Reading the interface between a minibinder and an S9 family peptidase

The starting design is a 71-residue minibinder set against an S9 family peptidase, possibly a single domain of it, from an unclassified Rathayibacter. Every structure and binding effect described here is predicted by computation, not measured.

Target: MSTAADRNLWGVTFADDGDTFYATAASGSRTWLVRGSMSARTMTAIHDTAECPSLSPDETRVAYKKDVGDGVPDWRIAVLDLASDVETVLPEERSVDNQVAWLDDGTLLYGLPREGAAGDTDVWSIPADGSGGPELYLEHAWSPSIVRG

Starting binder: GYRVVNFKDAILVYENPNMKIYVAYDEELKRYFLAVVPKGADISDLGPSEWAQVNKEQLEKFIEFIKEFAQ

In the third strand, binder V36 makes a backbone hydrogen bond with target G11 and rests against W10 and V12. Binder S49 and Q53 hydrogen-bond to target Q99, S143, S145 and I146. The binder's helix lays F62, F65 and F69 across a largely hydrophobic surface that includes target V12, F14, F21, M38 and M43, while binder E68 forms a salt bridge with target R41. All substitutions are in the binder, and each design is compared with its parent, the best design so far.

1. Q: Up, down or flat: where does R3->F send predicted binding? A: Flat. Loop residue R3 has no lasting contact with the target, whereas phenylalanine reaches target S145 and V147. The added contact brings no evident benefit, and the starting design remains the parent.

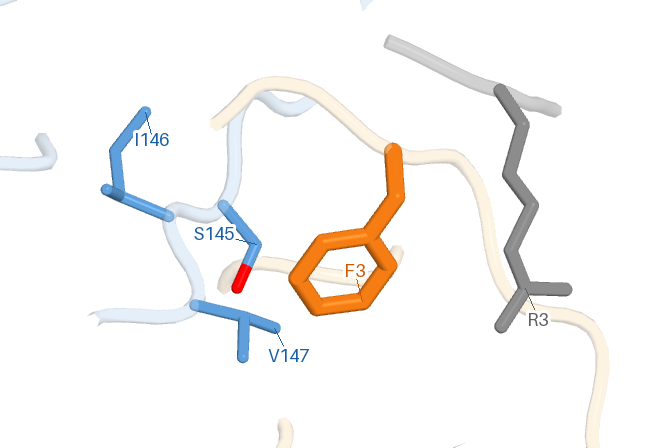
R3->F beside target S145, I146 and V147, with the old side chain gray, the new one orange and target residues blue. In every panel, a dashed line is a polar contact in that particular model; the text goes by what most predictions agree on, which may be fewer bonds.

2. Q: Weaker or stronger: the binder with L34->P and F62->K? A: Far weaker, by prediction, and the model cannot place it reliably. In the parent, strand residue L34 grazes target V12 and F14, and helix residue F62 nestles among V12, F14, F21 and M38. Proline could disrupt the strand, and lysine brings charge to a greasy patch. Either might be responsible, and both are dropped.

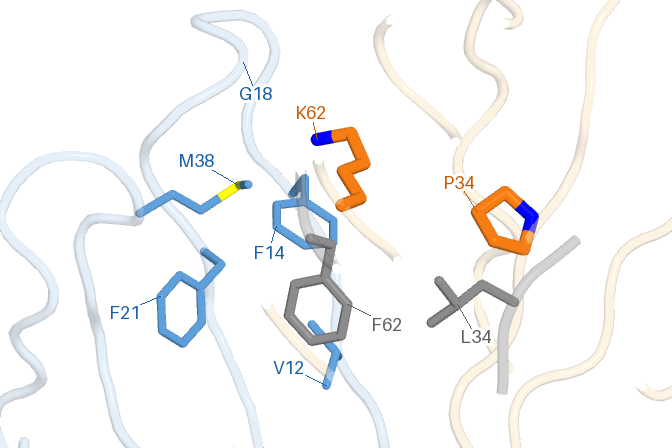
F62->K and L34->P, with target V12, F14, F21 and M38.

3. Q: How does E50->A alter the modelled interaction? A: It is diminished. Loop residue E50 only brushes target N98 and Q99, and alanine still brushes Q99. Next door, however, binder S49 loses hydrogen bonds to target S143. Binder Y2 also leaves target L138, while binder A70 meets target R7. The glutamate may help position its loop, so it stays.

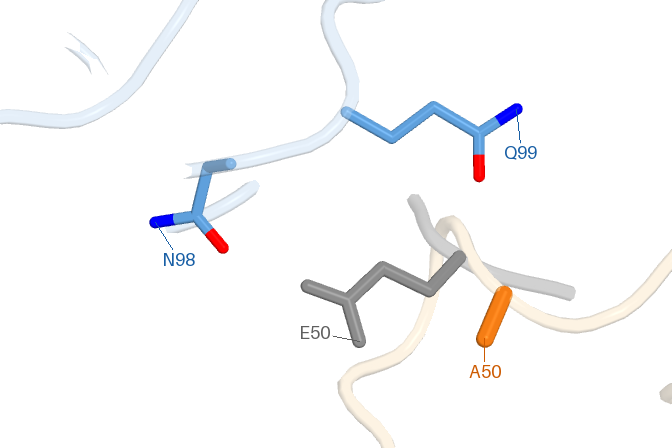
E50->A near target N98 and Q99.

4. Q: Should a variant with Y2->F and A70->D bind worse than the parent? A: Yes, it is predicted to. Loop residue 2 extends its reach from target L138 to L109, P144 and I146 as well. At the helix end, aspartate gives up alanine's faint contact with target A5, and binder S49 loses a backbone hydrogen bond to target S143. This design cannot separate the substitutions, and neither is kept.

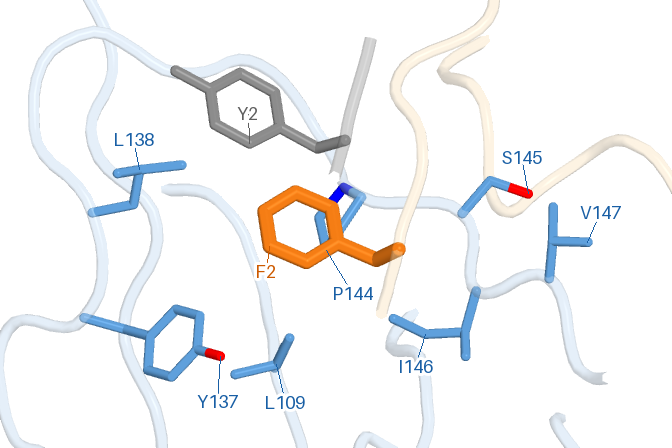
Y2->F, with the old binder laid onto the new pose, near target L109, L138, P144 and I146.

5. Q: Gain, loss or no change from F69->L? A: A predicted loss. From the helix, F69 touches target A4 and M43, but leucine keeps only M43. Farther off, binder S49 loses hydrogen bonds to target Q99 and S143. A broad aromatic ring seems to fill this site better than a smaller branched chain, and F69 stays.

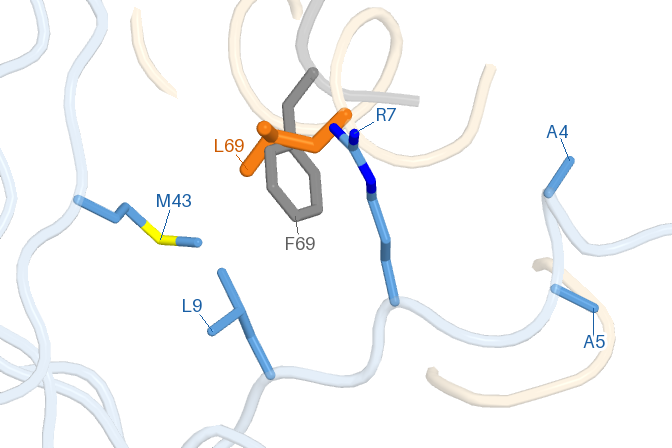
F69->L with target A4, L9 and M43.

6. Q: Hypothetically, would A52->F with Q53->P make binding worse or better? A: Far worse, in the prediction. Both sit in the fourth strand. Alanine fits against target V12 and F14, whereas phenylalanine meets G11, V12, T13 and Q99. Proline forfeits glutamine's hydrogen bonds to target S145 and I146 and its contact with V147, merely skimming F14. Binder R31 and S49 lose hydrogen bonds too, though binder Y2 and F33 gain contacts. Crowding, lost polar bonds or a distorted strand could each contribute, and the pair is discarded.

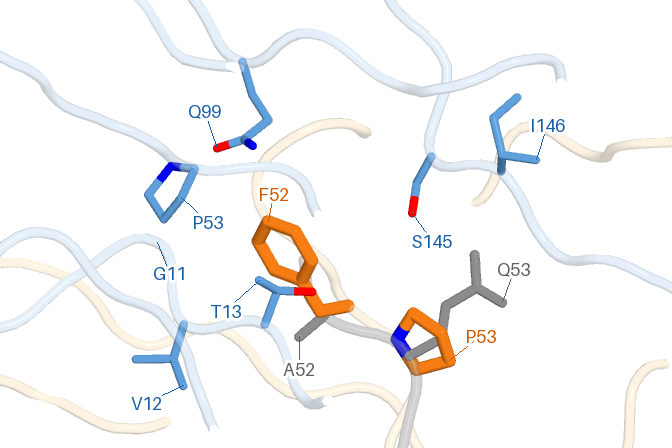
A52->F and Q53->P, with target G11, V12, T13, Q99, S145 and I146.

7. Q: Does predicted binding go up, down or stay flat with R3->F and V36->L? A: Up. F3 touches target V147, which arginine does not. L36 preserves the backbone bond to target G11 and the contacts with W10 and V12, and its longer side chain also reaches L9. Binder Y2 parts from target L138. Since R3->F alone is neutral, the leucine's fuller hydrophobic fit is the likelier cause, though it is not tested alone. Both substitutions enter the new parent.

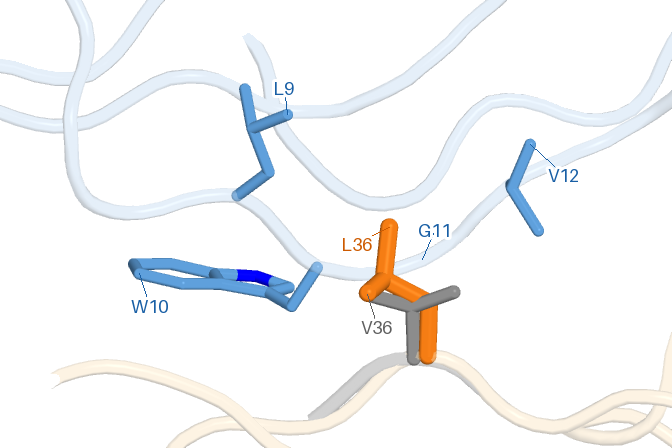
V36->L with target L9, W10, G11 and V12.

8. Q: Is the binder with M19->F expected to be weaker or stronger? A: Neither. In the second strand, methionine lies by target L9, and phenylalanine rests on both N8 and L9. Meanwhile binder R31 loses its hydrogen bond to the backbone of target R148. The position appears to tolerate either hydrophobic side chain, and the parent is unchanged.

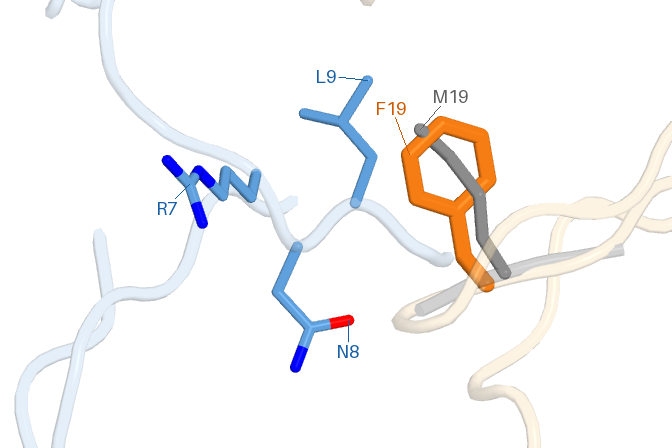
M19->F beside target R7, N8 and L9.

9. Q: What does E68->W do to the interaction? A: It is predicted to be enhanced. Tryptophan gives up the salt bridge to target R41 but still lies against that residue, and neighboring binder F69 gains contacts with target R7 and L9. An indole ring can stack on arginine, and an exposed salt bridge is often worth little, which may explain the favorable trade. W68 joins F3 and L36 in the parent.

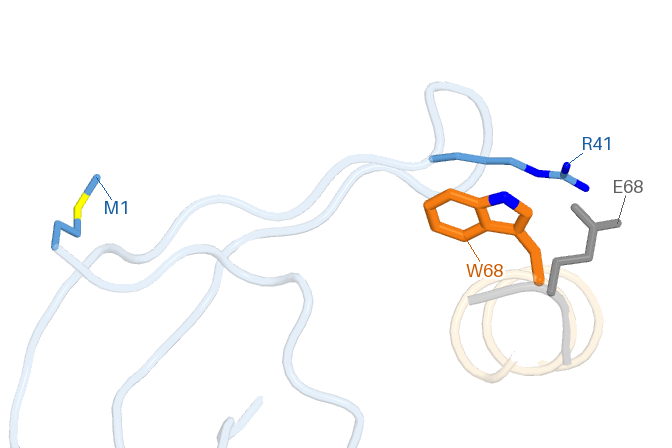
E68->W with target M1 and R41.

10. Q: Would the F69->Y variant be expected to bind worse than this parent? A: No, about the same. F69 now touches target D6, R7, L9 and M43, and tyrosine retains L9 and M43. Keeping the ring probably preserves what matters, while the hydroxyl offers no visible advantage. F69 remains.

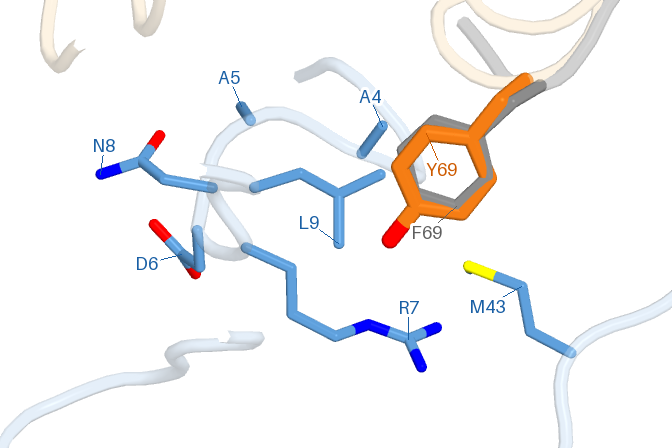
F69->Y among target D6, R7, L9 and M43.

11. Q: Is G47->P a gain, a loss or no change? A: A computed loss. This loop glycine lightly touches target W142 and S143, while proline grazes N98 instead. Binder N18 gains a hydrogen bond to the backbone of target A4. Proline may restrict a backbone shape that glycine allows in the loop leading to binder S49. It is not kept.

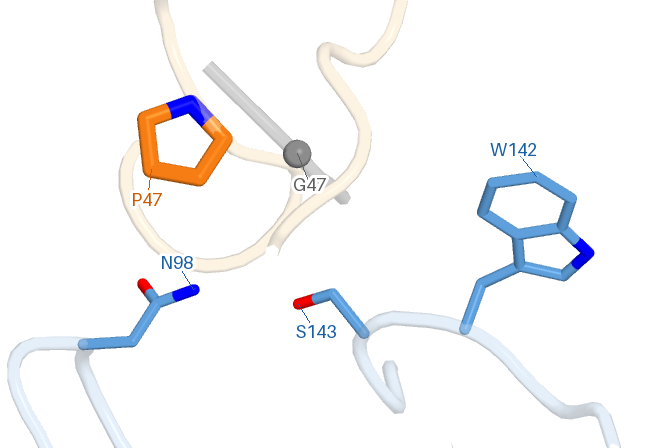
G47->P near target N98, W142 and S143.

12. Q: Would Y2->F on its own make binding worse or better? A: Neither, as modelled. Y2 has no persistent target contact in this parent, and phenylalanine finds target L138 to no clear effect. That points toward A70->D as the trouble in design 4, although the parents differ. Y2 stays.

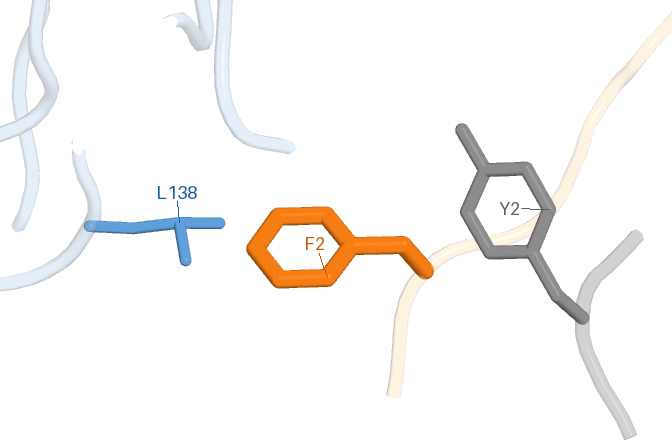
Y2->F beside target L138, with the old binder laid onto the new pose.

13. Q: Up, down or flat for A41->V together with F69->Y? A: Flat, by prediction. Binder loop position 41 makes no sustained target contact as either alanine or valine. Y69 keeps target R7, L9 and M43 but not D6. The result fits a change away from the interface paired with an already tolerated ring, and the parent stands.

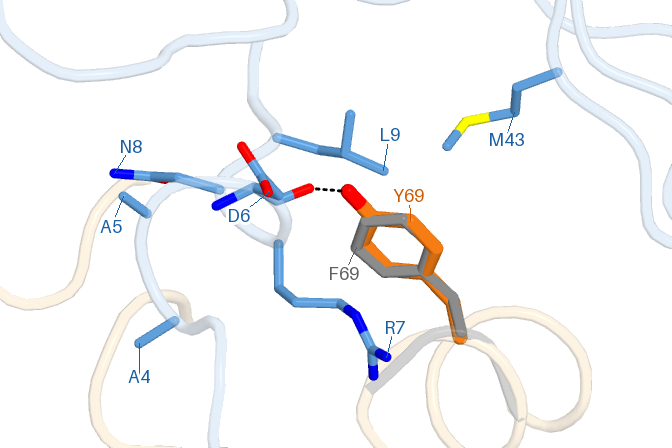
F69->Y with target D6, R7, L9 and M43.

14. Q: Weaker or stronger: the binder with G47->P and F69->Y? A: Weaker, the model predicts. Proline now presses against target W142, which glycine only brushes, and Y69 again holds R7, L9 and M43. Binder S49 loses its packing against target S143, while binder N18 gains contacts with target A4 and A5. The single substitutions implicate proline, which is unfavorable whether or not it reaches W142. Neither change is carried forward.

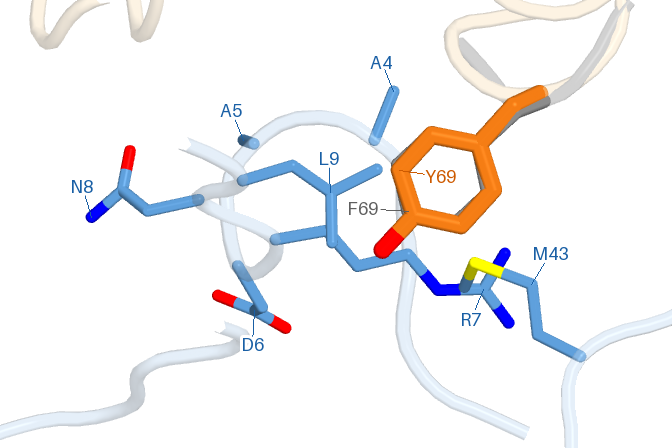
F69->Y alongside target A4, A5, R7, L9 and M43.

15. Q: How does V37->F affect the predicted interaction? A: It is diminished. Valine and phenylalanine at this third-strand position both make only glancing contact with target W10, and binder M19 gains contact with target N8. These contacts do not explain the decline. V37 is retained.

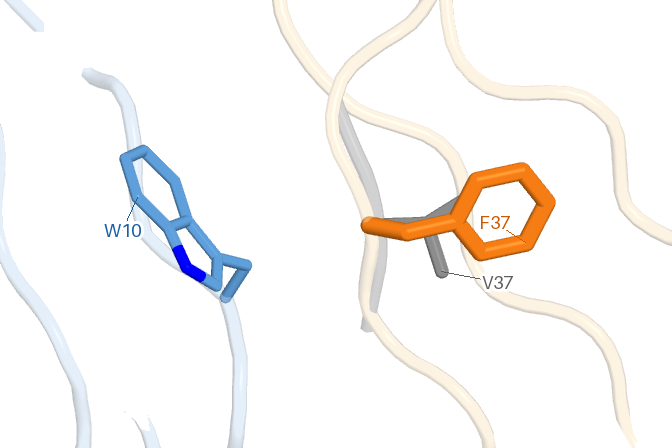
V37->F beside target W10.

16. Q: Should M19->F with F69->Y bind worse than the parent? A: No, the prediction is about the same. M19 skims target R7, N8 and L9, whereas F19 settles more firmly on N8 and L9. Y69 keeps R7, L9 and M43 and loses D6. Binder G1 adds a backbone hydrogen bond with target V147, and binder F3 reaches target S145 and I146. Even so, substitutions that are neutral separately stay neutral together, and neither is adopted.

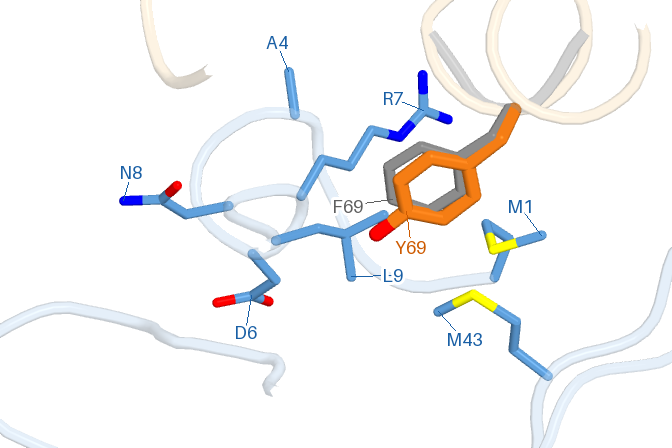
F69->Y near target D6, R7, N8, L9 and M43.

The best overall is design 9, carrying R3->F, V36->L and E68->W. It is predicted to bind far better than the starting design, and its interface is modelled with confidence.

Final binder: GYFVVNFKDAILVYENPNMKIYVAYDEELKRYFLALVPKGADISDLGPSEWAQVNKEQLEKFIEFIKWFAQ

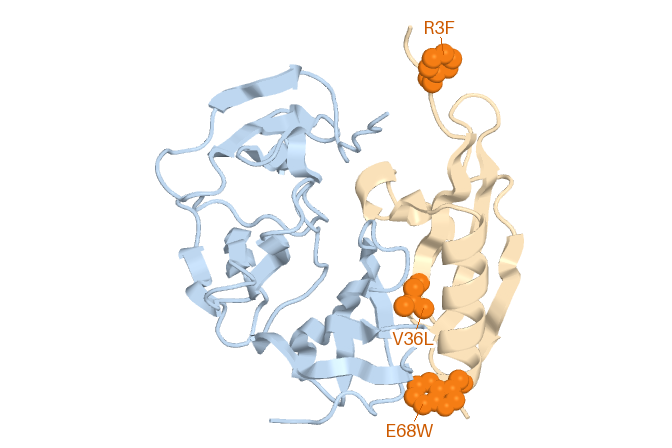
The whole final complex, with the target pale blue, the binder pale orange and side chains that differ from the start as orange spheres.

What does this target want from a binder? The predictions favor a strand that hydrogen-bonds to target G11, with leucine at binder 36 covering target L9, W10 and V12. They favor an aromatic helix face: binder F62 and F65 over the patch around target F21 and M38, phenylalanine or tyrosine at 69 against target L9 and M43, and tryptophan at 68 against target R41. The best design also keeps small A52 against target V12 and F14, and polar S49 and Q53 bonding to target Q99, S143, S145 and I146.

The predictions disfavor proline at binder 47, alanine at 50, phenylalanine at 37 and leucine at 69. The steepest declines come from L34->P with F62->K and from A52->F with Q53->P, which suggests caution with strand prolines and with charge or bulk at the hydrophobic center. Extra phenylalanine contacts at binder 2, 3 or 19 bring no clear predicted gain by themselves.